Scientist: Here are the two sequences we're discussing, both chains in full.
Target, a glycoside hydrolase from Mycobacterium gordonae, possibly one domain of it: MQRDTILAARAVSAAFPEIRTIGGVRPDSLKWHPNGQAIDVMIPDPTSAHGKALGDAVMRFAMAHRQQFNINHVIWQQTIHNPDGSSSLMENRGSATQNHMDHVHIATNGGGFPHGGESYRL
Starting binder, a 69-residue helical minibinder: RSPIERLLEEYAMSEGLSAAQIGEGLRKRAPGFSPADRAAALRFLARMAREATEPVHAEEFLRYRRRLQ

Folding the sequences together gives this model.
């Protein structure tokens, strides 16, 4: 993962001990996850009142630290949140996972890879 | 911004859709595109192809771009 994304992942893990799984680099048609610029913060029991509150808290935490983490955008509950504080309801994609109802998607501007070896190709 | 330009921004920002799903979303809406909407969709598909990290995704975006022209 790139520097800013690592910082965001570590900070979320430290702030929210209930979070058991944070996904990072993976194949996708878009650049965010394959390029190490995104994490998926998996919310336990995401349809419960507690799970919804936890997802809200994770989203607000990321947005509160948007300068520190160099946040590009955050998606939770079918809503994209931008660094200027604006948000918008996204189009329904047909499933809970595609609508970000079970995880908080956090995307960063990257900040480069800590080991340096592959950044010239991106 | 037009509704199509907002949709293109959403497609660019979030995971969970394949290149084919994005392309089909645009194809289904194409009969209603203004000339400006069509130009924006064509630029978007070219950008997604440039940013794609695997050739198979780049090729799919470019295939839909050709079909949209």
């Amino acid at each position: 993962m790139q520097r800013d994304t690592i910082l965001a992942a570590r900070a979320v893990s430290a702030a929210f001990p209930e979070i058991r799984t944070i996904g990072g680099v993976r194949p996708d048609s878009l650049k965010w996850h394959p390029n190490g610029q995104a994490i998926d913060v998996m919310i336990p029991d995401p349809t419960s009142a507690h799970g919804k509150a936890l997802g809200d808290a994770v989203m607000r935490f990321a947005m509160a630290h948007r300068q520190q983490f160099n946040i590009n955008h955050v998606i939770w509950q079918q809503t994209i949140h931008n660094p200027d504080g604006s948000s918008s309801l996204m189009e329904n994609r047909g499933s809970a996972t595609q609508n970000h109802m079970d995880h908080v998607h956090i995307a960063t501007n990257g900040g480069g890879f800590p080991h340096g070896g592959e950044s010239y190709r991106l | 911004r037009s509704p199509i330009e907002r949709l293109l921004e959403e497609y660019a920002m979030s995971e969970g859709l394949s290149a084919a799903q994005i392309g089909e979303g645009l194809r289904k809406r194409a009969p209603g595109f203004s000339p400006a909407d069509r130009a924006a969709a064509l630029r978007f598909l070219a950008r997604m192809a440039r940013e794609a990290t695997e050739p198979v995704h780049a090729e799919e975006f470019l295939r839909y771009r050709r079909r949209l022209q």
What does the binder face on the target?

Colleague: A mixed surface. Target Trp32, His73 and Ile80 form a greasy, aromatic patch that the binder's Met13 covers. Around it lie charges: the binder's Glu15 pairs with target Arg26, its Arg29 with Glu91, and its Glu51 with Lys31. The binder's His57 and Phe61 rest on target Ser29. Everything here is computed, not measured: the structures are predicted, and each verdict on binding comes from scoring their interfaces.

Scientist: Start with the triple mutant E15Y/F33L/E51R. Glu15 pairs with target Arg26 and hydrogen-bonds around His100 and His105, Glu51 pairs with Lys31, and Phe33 has no steady contact. Where does it stand relative to the working design?

Colleague: Far behind, by prediction, so the starting design stays. The model finds no trustworthy placement for the new side chains. One likely factor is charge: Arg51 would face target Lys31, like against like. The three changes can't be separated.

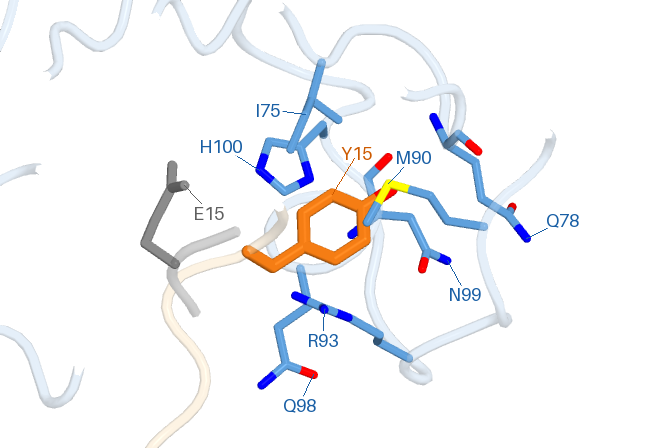
Close-up of E15Y laid onto the earlier design's pose, old side chain gray, new one orange and target residues blue, including Arg93 and His100. Each close-up shows one of several predicted models, with close polar atoms joined by dashes; the discussion ignores those that don't recur across predictions.

Scientist: Next, Y11D/S14M/E15Y. Tyr11 only grazes target Leu30, Glu91 and Arg93, Ser14 hydrogen-bonds to Arg93, and Glu15 is as before. Should I prioritize it?

Colleague: No, predicted binding falls a long way, and the starting design stays. None of the three new residues settles into a reliable pose. Perhaps losing polar groups at 14 and 15 hurts, since methionine can't replace serine's hydrogen bond, but the blame can't be divided.

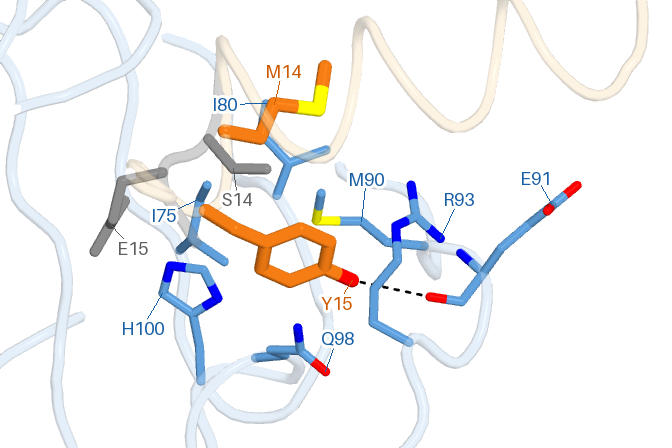
Close-up of E15Y and S14M beside target Met90, Arg93 and His100.

Scientist: Does binding survive L17D intact? Leu17, in the loop after helix 1, packs on target Arg93, and its backbone hydrogen-bonds to Ser29.

Colleague: Yes, about intact in the predictions, with no gain to carry forward. Asp17 keeps the backbone bond and adds a salt bridge to Arg93 and a hydrogen bond to Gln98, while neighbouring Gly16 loses its own bond to Gln98. The new charge pair probably makes up for the lost greasy contact.

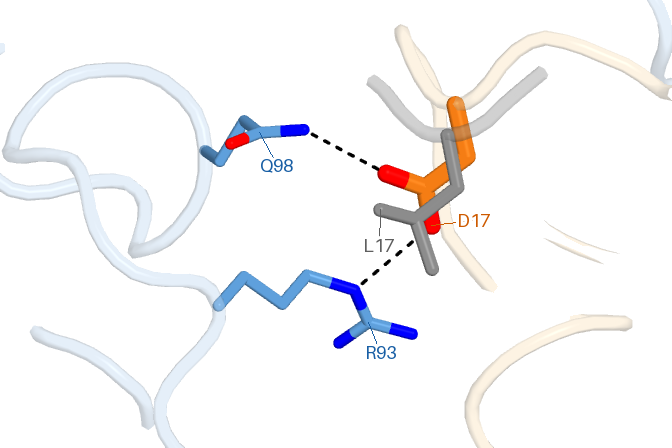
Close-up of L17D with target Arg93 and Gln98.

Scientist: Statement: A52K would impair recognition of the target. True? Ala52 sits in the loop after helix 3, just brushing target Ser29.

Colleague: True, and the predicted loss is large, so the working design is unchanged. Lys52 has no dependable pose. A long, charged side chain is probably too bulky where alanine fitted closely.

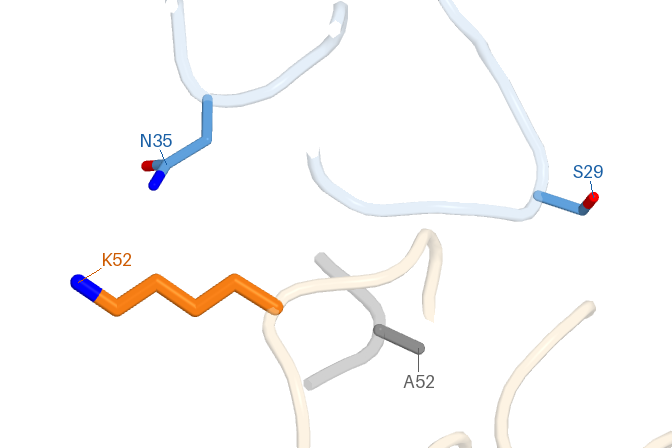
Close-up of A52K with target Ser29 and Asn35.

Scientist: And F61H, on helix 4, where Phe61 packs against target Ser29? How does it compare with the working design?

Colleague: Behind it, a plain predicted loss, so Phe61 stays. His61 isn't placed with confidence. Histidine is smaller and more polar, so it probably covers this spot less well.

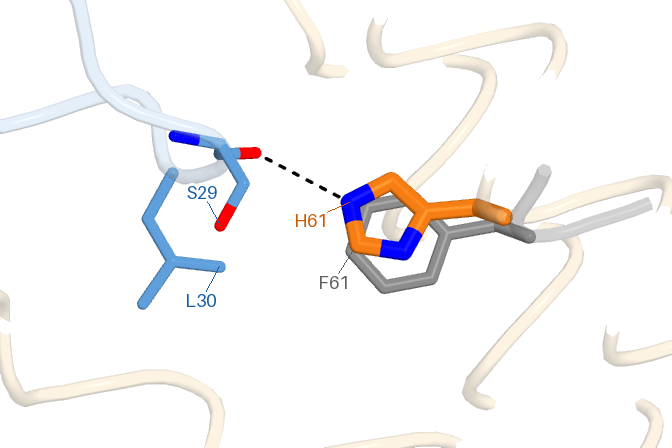
Close-up of F61H with target Ser29 and Leu30.

Scientist: Should I prioritize M48V? Met48 is on helix 3 and makes only slight contact with target Leu30.

Colleague: Yes, predicted binding rises, and M48V joins the working design. Val48 now packs properly on Leu30, probably because a compact, greasy side chain suits a greasy neighbour. Elsewhere, the binder's Glu10 gains a salt bridge with target Arg93, though it also sits near Glu91, and Met13 loses its packing on Trp32.

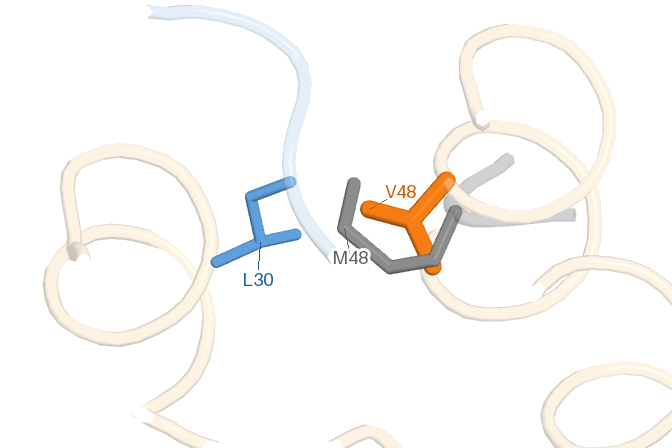
Close-up of M48V with target Leu30.

Scientist: With Val48 in place, does binding survive L17D? Leu17 still packs on Arg93 and holds Ser29 through its backbone.

Colleague: No, it's predicted to weaken severely, and Leu17 stays. This time Asp17 has no reliable pose. The contacts don't explain why the same change was neutral in the starting design.

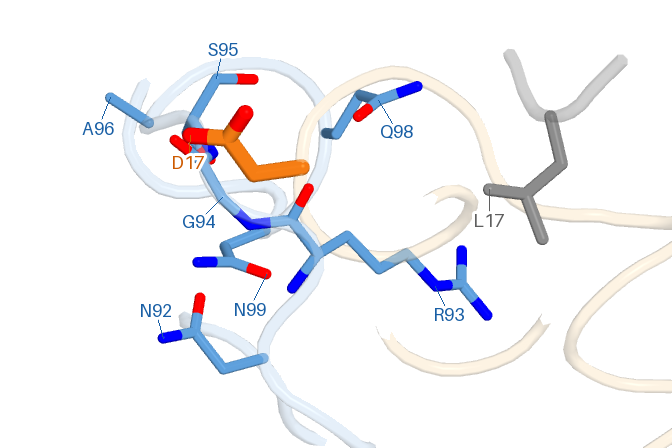
Close-up of L17D laid onto the earlier design's pose, with target Arg93 and Gln98.

Scientist: Statement: E15G would impair recognition. True? Glu15 has its salt bridge with target Arg26, plus hydrogen bonds to His33, His100, His103 and His105.

Colleague: Not true; predicted recognition holds about steady, so the working design doesn't change. Gly15 keeps only a backbone hydrogen bond to Arg93, and contacts from Gly16 to Gln98 and Ile22 to Leu30 disappear too. Glu15 also sat near target Asp40, so relief from that repulsion may offset the losses.

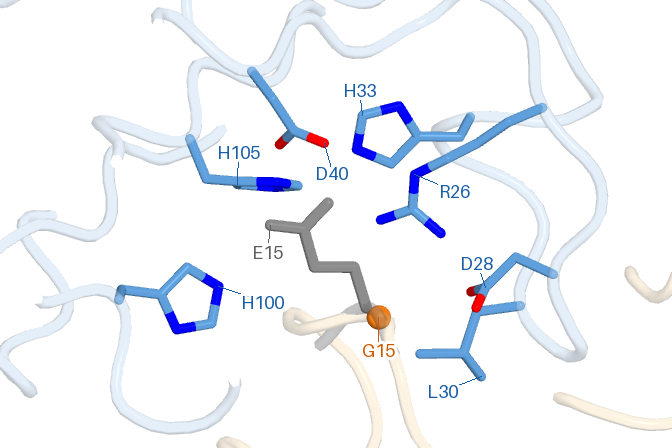
Close-up of E15G with target Arg26, Asp40, His100 and His105.

Scientist: Now Y11D/M13L/E15S together. Tyr11 grazes target Leu30 and Glu91, Met13 packs on His73 and bonds to it through its backbone, and Glu15 has the network you just described. Where does this mutant stand?

Colleague: Far ahead of the working design in the predictions, so all three changes are carried forward. Asp11 forms a salt bridge with target Arg93, Leu13 covers Trp32, His73 and Ile80, and Ser15 keeps hydrogen bonds to His100 and His105. Ser14 loses its bond to Arg93. An acid facing an arginine is a plausible help, but the gain belongs to the trio until something separates them.

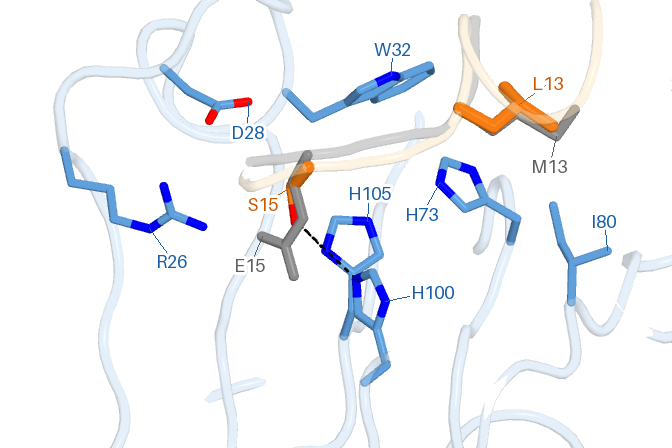
Close-up of E15S and M13L with target Trp32, His73, Ile80, His100 and His105.

Scientist: On that design, should I prioritize L17D/S18T/R27L? Leu17 now packs on target Arg93 and Gln98, Ser18 barely meets Ser29, and Arg27 has no steady contact.

Colleague: No, predicted binding drops sharply, and the working design stands. Asp17 does pair with Arg93 and keeps its backbone bond to Ser29, but the packing on Gln98 is gone. Positions 18 and 27 look much as before. That one lost contact hardly accounts for so large a drop.

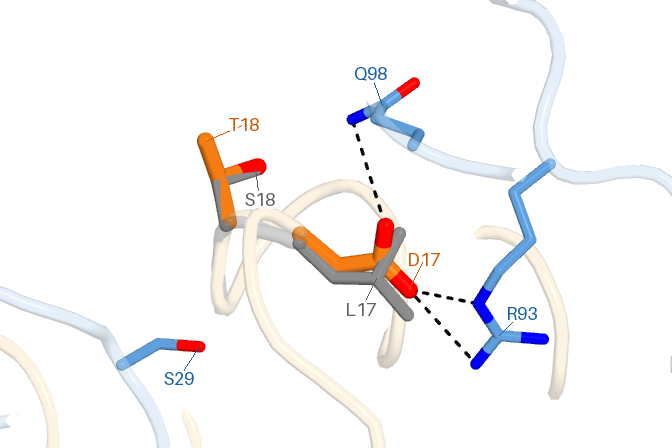
Close-up of L17D and S18T with target Ser29, Arg93 and Gln98.

Scientist: Does binding survive L7D/D11L/S18L? Leu7 packs on target Glu91, Asp11 pairs with Arg93, and Ser18 brushes Ser29.

Colleague: No, a large predicted loss, so none of these is kept. None of the new side chains is confidently placed. Charge may be the problem: Asp7 would approach acidic Glu91, while Leu11 can't pair with Arg93. The mutant doesn't show which change matters most.

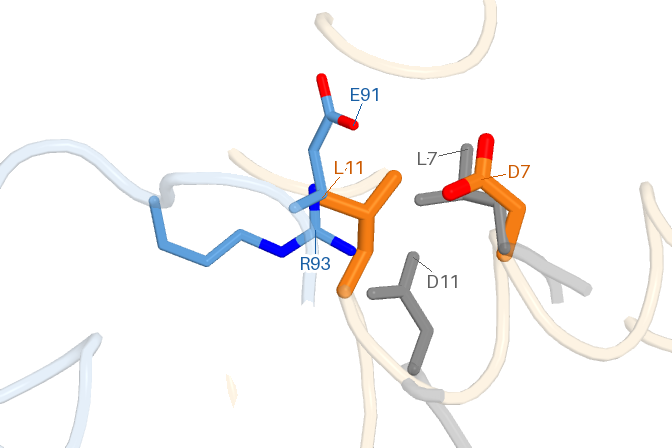
Close-up of D11L and L7D laid onto the earlier design's pose, with target Glu91 and Arg93.

Scientist: Statement: E51A would impair recognition. True? Glu51, on helix 3, both packs on target Lys31 and forms a salt bridge with it.

Colleague: True, and badly, according to the predictions; Glu51 stays. Ala51 has no trustworthy pose. It's short and uncharged, so it can't supply the salt bridge.

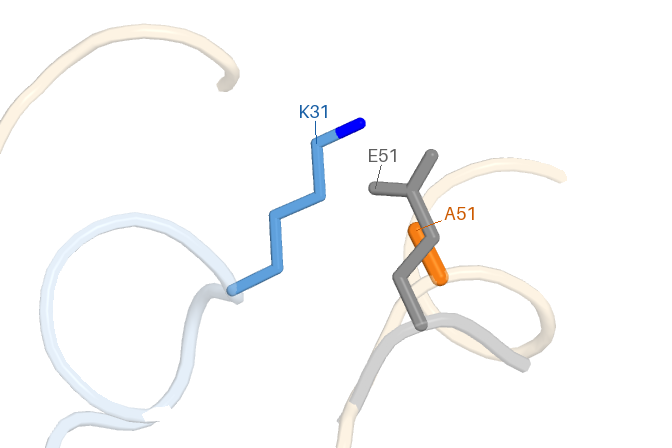
Close-up of E51A with target Lys31.

Scientist: Then E51Y, which swaps that same acid for a large aromatic. How does it rank against the working design?

Colleague: Far behind, again by prediction, and the working design is kept. Tyr51 still packs on Lys31, but the salt bridge is gone. That suggests contact alone isn't enough here and the negative charge matters.

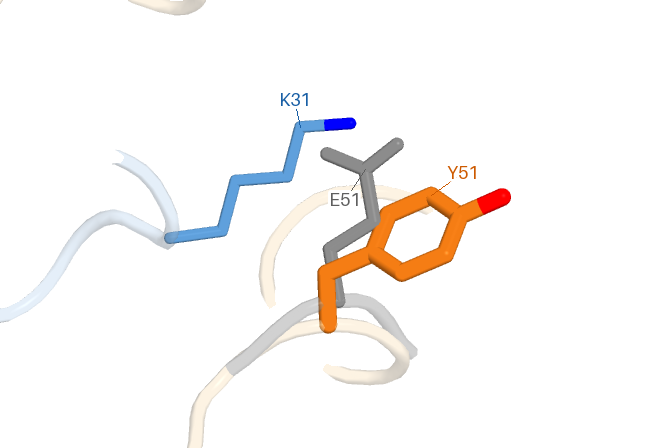
Close-up of E51Y with target Lys31.

Scientist: Should I prioritize V56R? Val56 is on helix 4 and has no steady contact with the target.

Colleague: Yes, predicted binding improves, and V56R joins the working design. Arg56 doesn't touch the target steadily either, so the contacts offer no explanation.

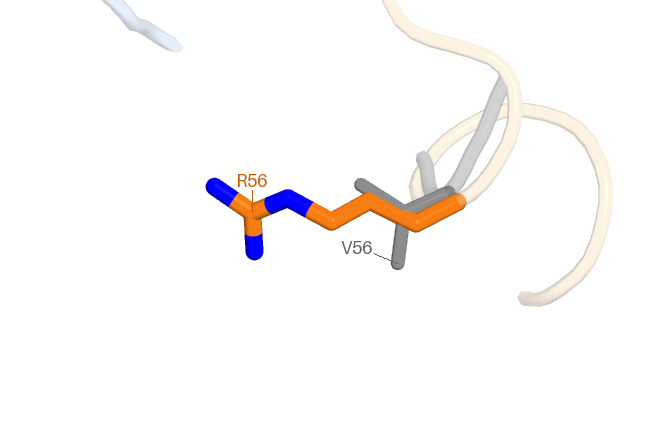
Close-up of V56R, with no target residue near enough to be drawn.

Scientist: Does binding survive E51W, with Glu51 still paired to target Lys31?

Colleague: No, it's expected to weaken greatly, so the glutamate remains. Trp51 isn't reliably placed. Like alanine and tyrosine, tryptophan has no negative charge to offer the lysine.

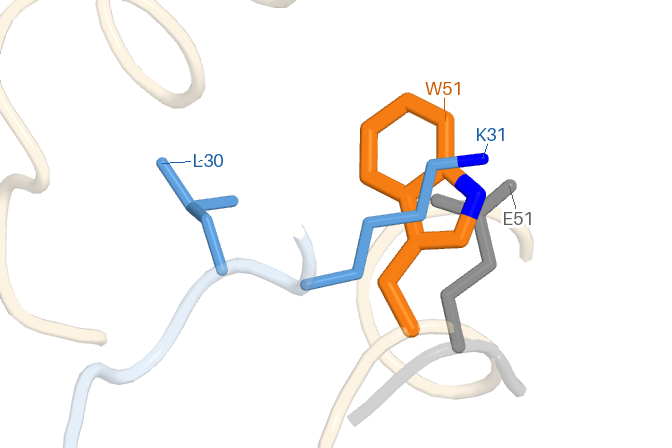
Close-up of E51W laid onto the earlier design's pose, with target Leu30 and Lys31.

Scientist: Statement: L13M would impair recognition. True? Leu13 packs on target Trp32, His73 and Ile80, with a backbone bond to His73.

Colleague: Not true; predicted recognition stays about level, and Leu13 is kept. Met13 makes the same contacts, probably because both side chains are greasy and similar in size. So leucine at 13 is unlikely to explain much of the trio's gain.

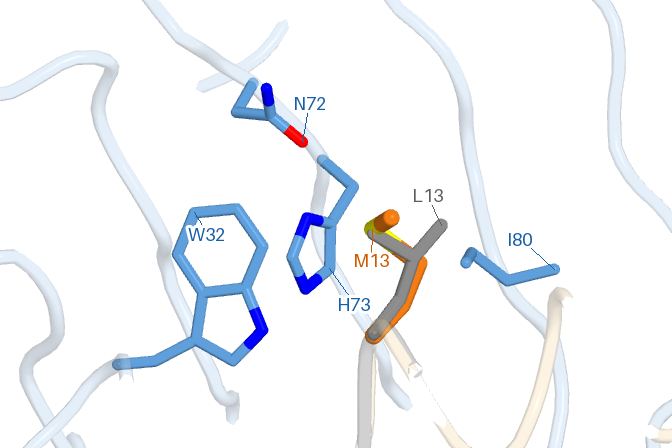
Close-up of L13M with target Trp32, His73 and Ile80.

Scientist: So which design comes out best, and what does it teach?

Colleague: The working design with Y11D/M13L/E15S/M48V/V56R, predicted to bind far better than the start.
Final binder: RSPIERLLEEDALSSGLSAAQIGEGLRKRAPGFSPADRAAALRFLARVAREATEPRHAEEFLRYRRRLQ

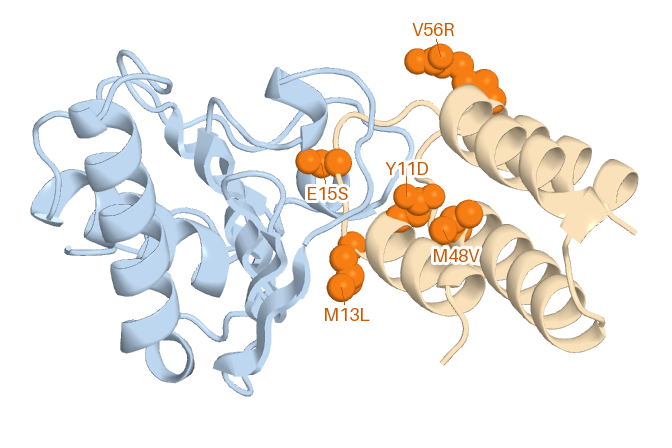
The whole final complex, target pale blue and binder pale orange, with side chains that differ from the start as orange spheres.

Scientist: What does this target want from a binder, then?

Colleague: The predictions favor an acid at binder position 51, facing target Lys31. Alanine, tyrosine and tryptophan each fail there alone, and arginine fails in company. Position 48 favors compact, greasy valine against Leu30, and position 13 a greasy side chain, leucine or methionine, over Trp32, His73 and Ile80.

Position 61 favors phenylalanine over histidine beside Ser29, and position 52 favors small alanine over lysine.

Some lessons keep their doubt. Aspartate at 11 can pair with Arg93, but it was only ever changed alongside other residues, and one mutant carrying it failed. At 15, glycine is tolerated and serine belongs to the winning trio, while tyrosine appears in two failures, never alone. Leucine at 17 is the safer choice: aspartate was neutral once, then costly in both later designs. Arginine at 56 helps for reasons the contacts don't show.

Above all, avoid giving up the negative charge opposite Lys31, and be wary of putting an acid near Glu91 or bulk at 52. Whether any of these designs really binds is still unknown.